Interviewer: The target is a UPF0223 family protein from Lactobacillaceae: MKKENNNYEYPIDYDWSTEEITNIIKFYNVIEEAYEGGVDKNKLLSAYNDFRKIVPMKMDQNNLSKRFETESGYSIYKVIKAAQGATIEYIKF

The starting nanobody, numbered sequentially along its chain, is: QVQLVESGGRLVQTGGSLRLSCAASGDTSSINFVGWFRQAPGKEREFVAAIRWSSGSKYYADSVAGRFTISRDNAKNTVALQMNSLKPEDTAIYYCAALGEDSTSPTMDYWGQGTQVTVSS

Backbone model:
């Protein structure tokens, strides 16, 4: 990612509480970190578990992931799949 | 530690514009996100917008998308919220908030004191 001014508008549901939005932002951030410099596997999977509690329906998870990838170019699916199958402590793309 | 100081809140007319500013000081290298939340009388605090400190990635609540713009001035360690096409329902205390890179908090780590925005009809 080399944009000086990032124009990404990531999907945020305004019905979410302050706590829920904070955790969603943290989840999007760990996905970005995986692509941009690497991220601890346990931090990533913990953020993913919190994300699933907030967005329990698979269809909604997929819809958010598609919108996130459209904006960022980053695939949540690929990052999570790599983390779940990894024997190493860091995930980097 | 990080301190946040908001400024720019005032009374404006419906349809008007206003720019809020948030100055961050202290150990700003630990900041991951800065954002704006607001609280109207008798309502819960709600998310408005946020910006990722390093990359400039932006997040907006649907209710303000297209009307508000969040931006960062790296040279001044400030974050601004440009509010256009203001409506009476935008009336609230606006809080600047920040999230640190190693945060374990269930909400934002740092909060400012708030600045009052009042939009008259």

Designer: Every structure and binding outcome here is predicted, and nothing has been measured.

Interviewer: What does S57T+K58N+Y59R+P106L do to the nanobody?

Designer: It makes binding less likely, by the model, so the starting design remains the current lead. Originally, in CDR2, S57 hydrogen-bonds to target E32, K58 pairs its backbone with target Y8 and Y10, and Y59 lies against target Y10, I12, I25 and Y28. In CDR3, P106 touches target E19. The variant has no reliable placement. Arginine may suit that hydrophobic patch poorly, but the swaps aren't separated.

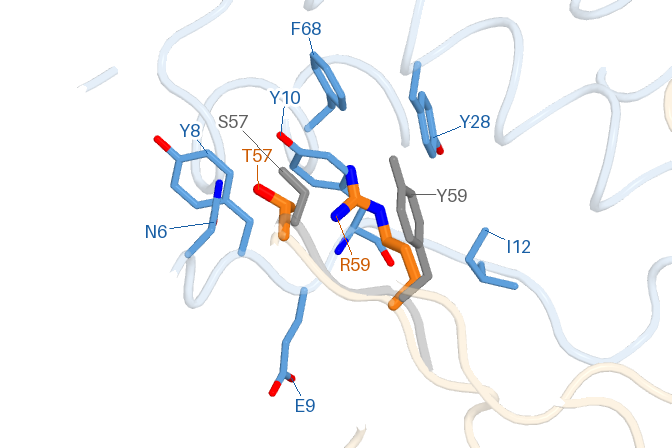
Y59R and S57T overlaid on the earlier pose near target Y10, I12 and Y28, with old side chains gray, new ones orange and target residues blue. Each close-up shows one of several predicted models, with close polar atoms joined by dashes; the description keeps to bonds found in a majority of the models.

Interviewer: How about Y59M+L99Y?

Designer: The model finds this far more likely to bind, and it becomes the current lead. M59 keeps the tyrosine's hydrophobic partners, perhaps fitting them better through its flexibility. In CDR3, Y99 retains leucine's contact with target K26 but drops T22. Binder N32 gains a hydrogen bond to target N29, while binder R52 loses its own and S57 loses its bond to target E32. The two swaps share the credit.

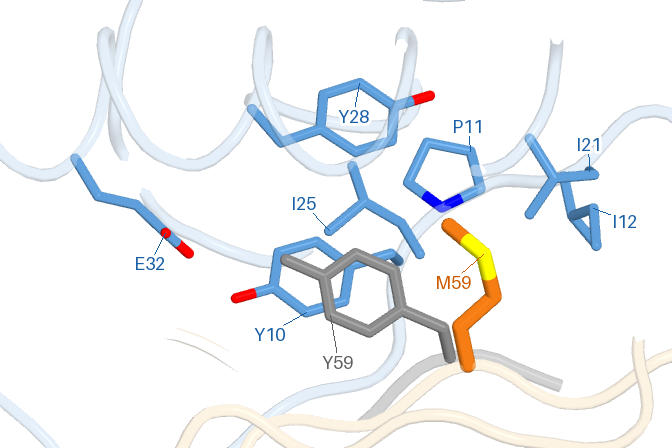
Y59M among target Y10, I12, I25 and Y28.

Interviewer: And G56T+M59L on that background?

Designer: Predicted binding becomes far less likely. Binder G56 only grazed target N7, while M59 filled the hydrophobic patch, and now the complex can't be placed with confidence. Branched leucine may fit badly, or the CDR2 turn may need glycine's flexibility.

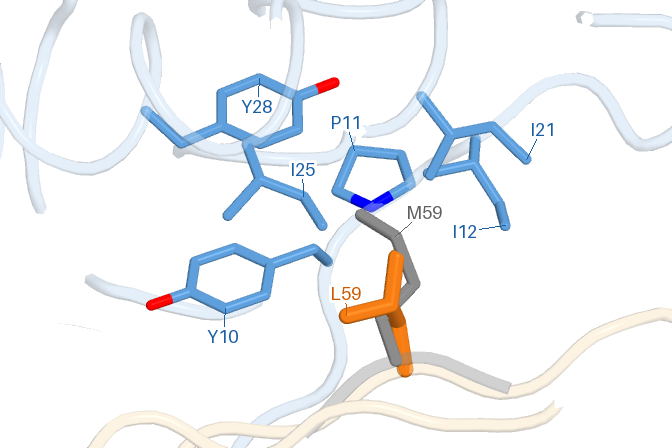
M59L beside target Y10, I12, I25 and Y28.

Interviewer: What about N32T alone, in CDR1?

Designer: That variant is less likely to bind, by the model. The shorter threonine scarcely reaches target N29, where asparagine made a hydrogen bond. Binder Y99 picks up a bond to N29, apparently without making up the loss.

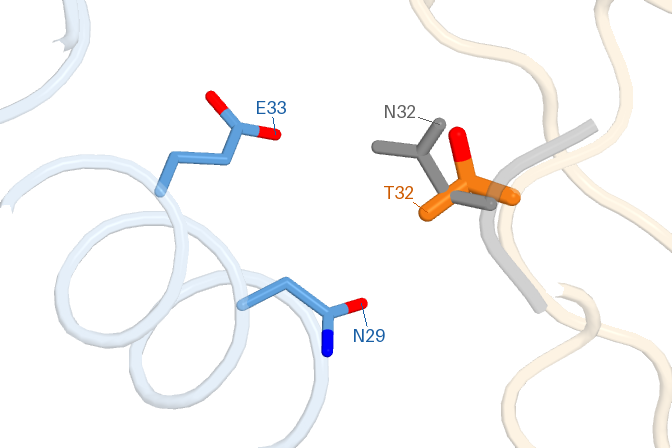
N32T near target N29 and E33.

Interviewer: How does F33W+R52I fare?

Designer: The modelled chance of binding falls. In CDR1, F33 touched target Y10, I25 and N29, whereas the bulkier tryptophan meets I21, T22 and I25. I52 touches target Y10 and gives up arginine's salt bridges to E32 and E36. The whole nanobody shifts and binder N32 loses its bond to target N29, so the cause is hard to localize.

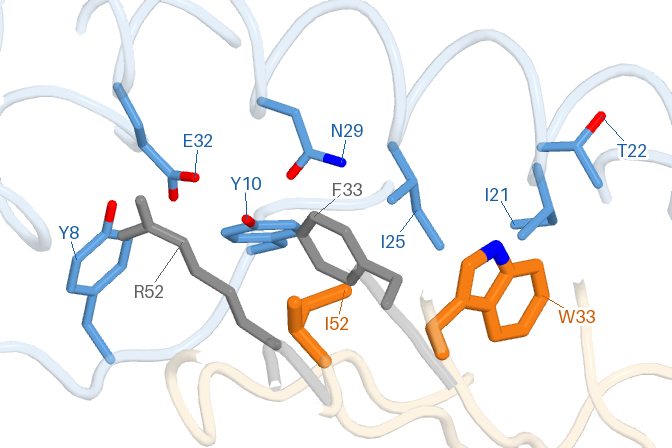
F33W and R52I with target Y10, I21, T22, I25 and E32.

Interviewer: Take R52G+S55Y+M59V+Y99E.

Designer: By the model it is far less likely to bind, and no dependable pose emerges. It removes R52's salt bridges, shortens M59 at the hydrophobic patch, replaces the Y99 ring against target K26, and adds bulk where S55 brushed target N7. Any of these could contribute.

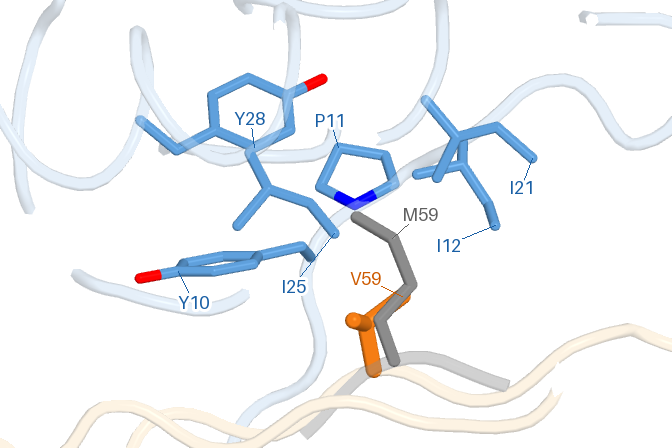
M59V facing target Y10, I12, I25 and Y28.

Interviewer: What comes of F33V+Y99R?

Designer: A variant predicted to be far less likely to bind. Valine keeps target I25 but no longer reaches Y10 or N29. R99 still lies against target K26, putting like charges together, and binder S103 and S105 lose their hydrogen bonds to that lysine. Both reduced coverage and repulsion are plausible causes.

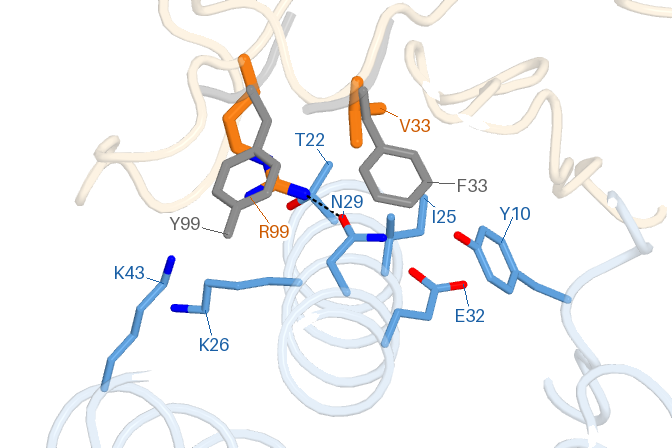
F33V and Y99R near target Y10, I25, K26 and N29.

Interviewer: And M59Y+Y99L+E101K+T107E?

Designer: Far less likely to bind than the current lead, the model says, with no trustworthy placement. The first two swaps undo the earlier gain. The others alter CDR3 charges where the backbones of E101 and T107 bonded to target K43 and K26, respectively. Lysine beside K43 could add repulsion, though that isn't isolated.

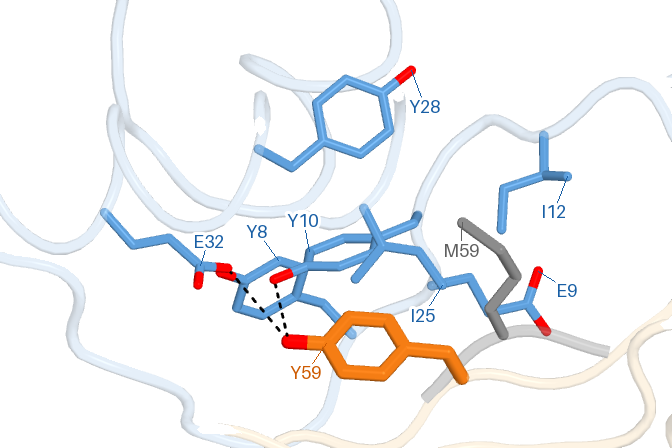
M59Y with target Y10, I12, I25 and Y28.

Interviewer: What happens with R52S+G56Y+Y99N+S105R?

Designer: The predicted likelihood of binding drops sharply, and the pose is unresolved. The binder gives up R52's salt bridges and the Y99 ring, and gains bulk at G56, near target N7. S105, whose backbone bonded to target K26, becomes positive, which may be unwelcome beside a lysine.

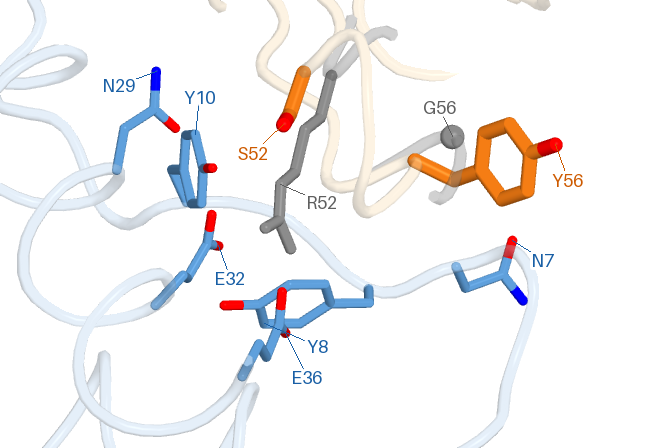
R52S and G56Y near target N7, E32 and E36.

Interviewer: What about P106R?

Designer: It is more likely to bind, by the model, and takes over as the current lead. Proline touched target E19. Arginine lies along target N23, bonds to it through the backbone, and reaches a salt bridge with target D50. Binder Y99 also gains a hydrogen bond to target N29. The swap stands alone, and its long, positive side chain plausibly suits this acidic neighborhood.

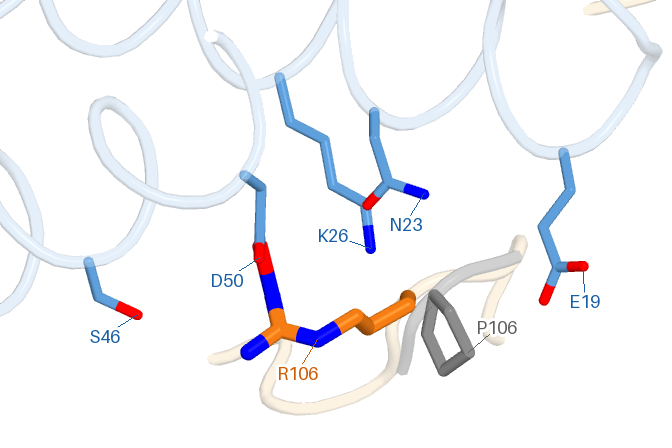
P106R with target E19, N23 and D50.

Interviewer: With R106 carried forward, what does K58L do?

Designer: It lowers the predicted likelihood of binding. Backbone pairing with target Y8 and Y10 survives, but lysine's hydrogen bond to target N7 gives way to a leucine contact with E9. A polar, positive side chain probably suits this loop better.

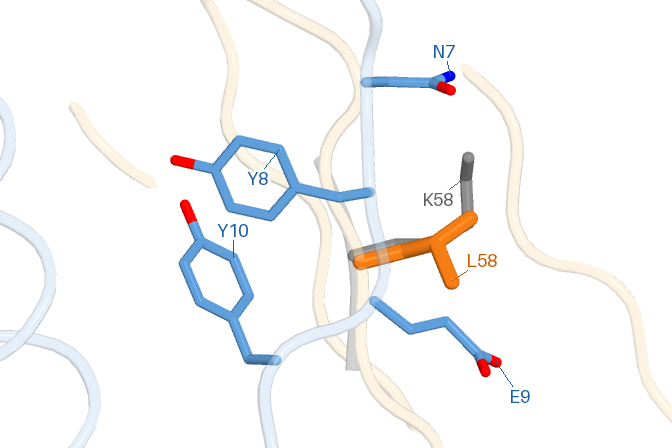
K58L along target N7, Y8, E9 and Y10.

Interviewer: And K58I+G100L?

Designer: The model rates that far less likely to bind. Isoleucine likewise keeps the backbone pairing, touches target E9 and loses N7. Position 100 in CDR3 has no stable target contact either way. Binder F33 moves from target Y10 and N29 toward T22, and binder N32 loses a bond to target E33, so the effects spread beyond the swapped positions.

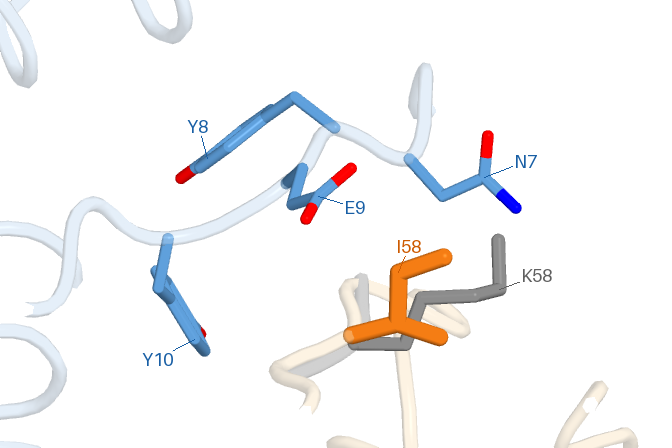
K58I beside target N7, Y8, E9 and Y10.

Interviewer: How about N32V+K58I?

Designer: Binding is far less likely here too, by the model. Valine barely reaches target N29, dropping asparagine's bonds to N29 and E33, and binder Y99 also loses its N29 bond. I58 again forfeits target N7. That recurring loss casts suspicion on position 58, while valine's share is unclear.

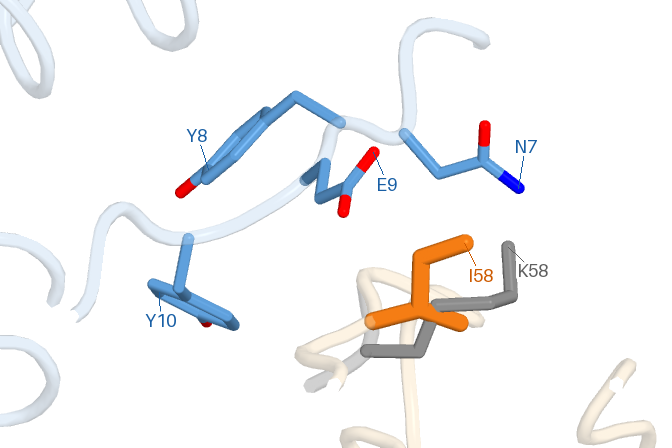
K58I against the target loop from N7 to Y10.

Interviewer: Where does F33Y+S57Q+Y99L+S105E land?

Designer: About as likely to bind as the current lead, by the model, so the lead stands. Y33 leaves target Y10 but hydrogen-bonds to E32. Q57 trades serine's bond to the target Y8 backbone for one to the E71 backbone. L99 touches target K26 and N29 without tyrosine's hydrogen bond, and E105 keeps the backbone bond to K26. Gains and losses may cancel.

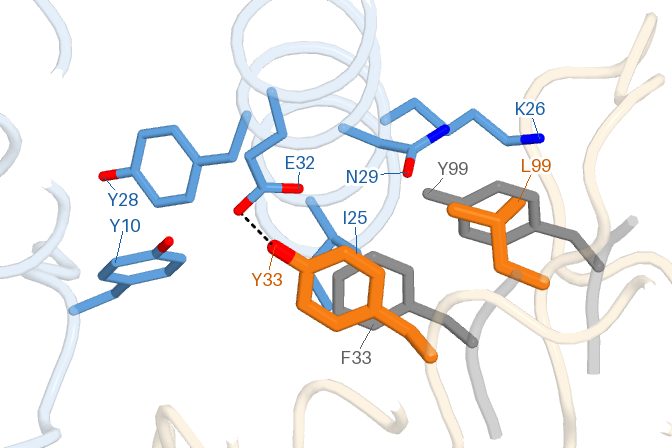
F33Y and Y99L near target I25, K26, N29 and E32.

Interviewer: What of S57P+E101W?

Designer: The prediction makes it far less likely to bind. Proline stays against target Y8 and Y10 but, lacking a hydrogen-bond donor, loses serine's bond to the Y8 backbone. W101 keeps the backbone bond to target K43 and touches E33, but has no negative charge to complement that lysine. Binder N32 and T107 also lose bonds, to target E33 and K26.

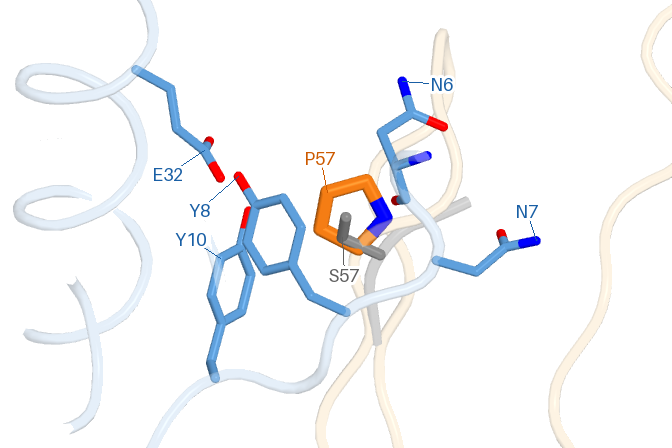
S57P near target N6, Y8 and Y10.

Interviewer: And F33N+S55Q+S57W+S105W?

Designer: The model gives it a far lower chance of binding and no convincing pose. F33's ring no longer covers target Y10, I25 and N29. Larger residues replace S55 and S57 beside the target's N-terminal loop, and S105 beside target K26. Lost hydrophobic contact and crowding are both possible.

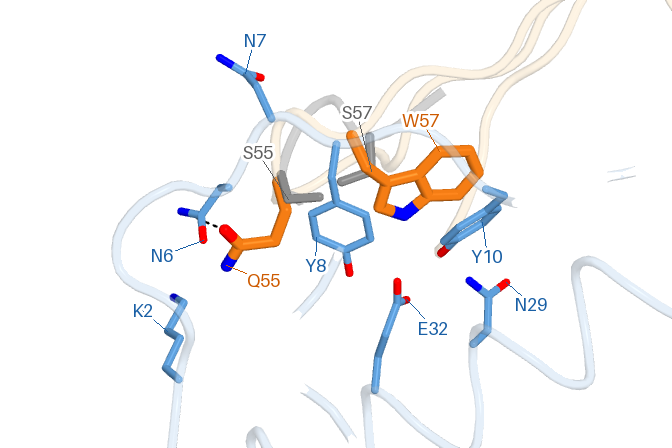
S57W and S55Q near target N6, N7, Y8 and Y10.

Interviewer: What does N32H+S55Q give?

Designer: A steep fall in the modelled likelihood of binding. Histidine keeps the bond to target N29 but not E33. Glutamine presses against target N6, which serine only skimmed, and binder S57 loses its bond to the target Y8 backbone. The longer residue at 55 may disturb its neighbor.

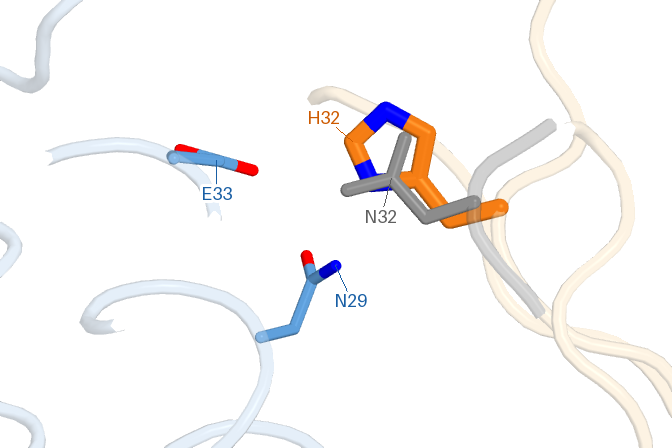
N32H beside target N29 and E33.

Interviewer: How does N32V+R52L+S54W+G100L do?

Designer: It is more likely to bind, by the model, and becomes the current lead. V32 and L52 both rest against target N29, giving up asparagine's hydrogen bonds and arginine's salt bridges. Binder S55 and S57 now hydrogen-bond to target E32, perhaps compensating. Binder F33 trades target Y10 and N29 for T22, and M59 leaves target Y28. W54 and L100 make no lasting target contact, so contacts don't explain their role. V32 and L100 each appeared in losing variants with K58I, so context seems to matter.

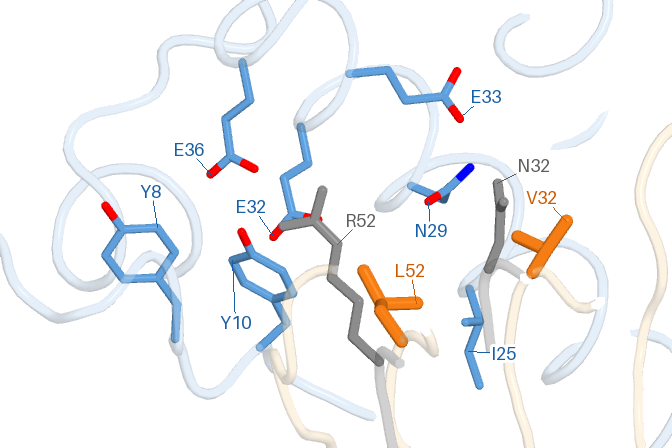
R52L and N32V around target N29, E32, E33 and E36.

Interviewer: And S55K on that design?

Designer: Far less likely to bind, the model predicts. Lysine gains a salt bridge to target E36 and lies against Y8 and E32, but serine's hydrogen bond to E32 is gone. Binder V32, F47 and S57 also lose contact with target N29, I25 and Y8, respectively. The long side chain seems to unsettle more than its charge repays.

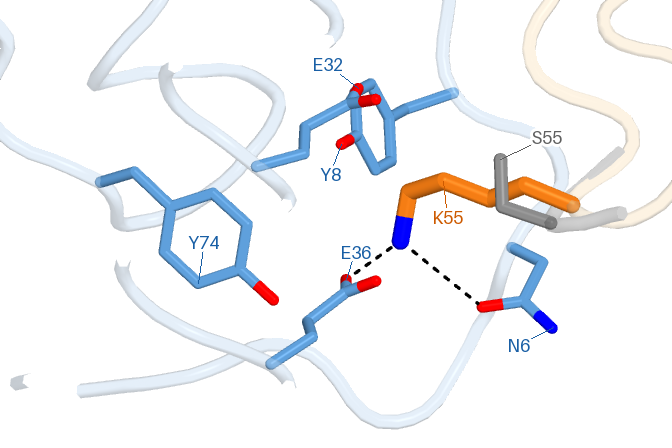
S55K near target Y8, E32 and E36.

Interviewer: Which design is best overall?

Designer: The one carrying N32V+R52L+S54W+Y59M+L99Y+G100L+P106R. The model finds it far more likely to bind than the start and is confident of its interface.

Its sequence is: QVQLVESGGRLVQTGGSLRLSCAASGDTSSIVFVGWFRQAPGKEREFVAAILWWSGSKMYADSVAGRFTISRDNAKNTVALQMNSLKPEDTAIYYCAAYLEDSTSRTMDYWGQGTQVTVSS

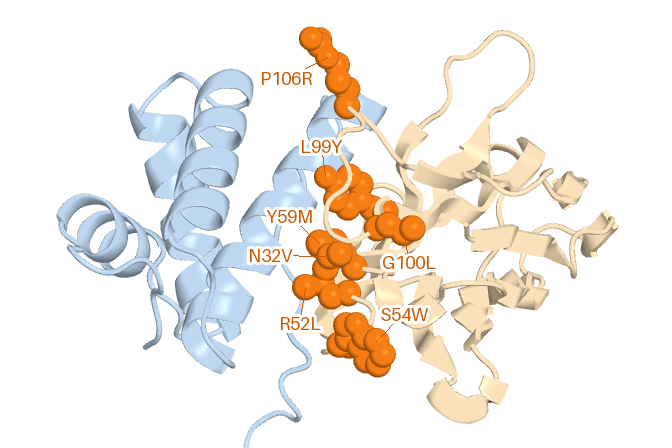
The whole final complex, with the target pale blue, the binder pale orange and side chains that differ from the start as orange spheres.

Interviewer: What does this target want from a binder?

Designer: The predictions favor hydrophobic coverage of target Y10, I12, I21, T22 and I25, supplied by binder M59, F33 and framework F47. Framework F37 and W111 cover target T18, though the framework is never varied. Along the target's N-terminal loop, they favor backbone pairing and K58, whose side chain bonds to N7. Small hydrogen-bonding residues at binder 55 and 57 serve target E32, and in that arrangement V32 and L52 can cover target N29 without polar bonds.

In CDR3, they favor Y99 against target T22 and K26, E101 opposite target K43, and R106 by target E19 and N23, although its D50 salt bridge isn't evident in the final interface.

They disfavor aliphatic residues at binder 58 and lysine at 55. On weaker evidence from combined swaps, avoid shrinking F33, branching at 59, replacing G56, proline at 57, and positive charges at 99 or 101. An added salt bridge is not enough if the surrounding contacts give way.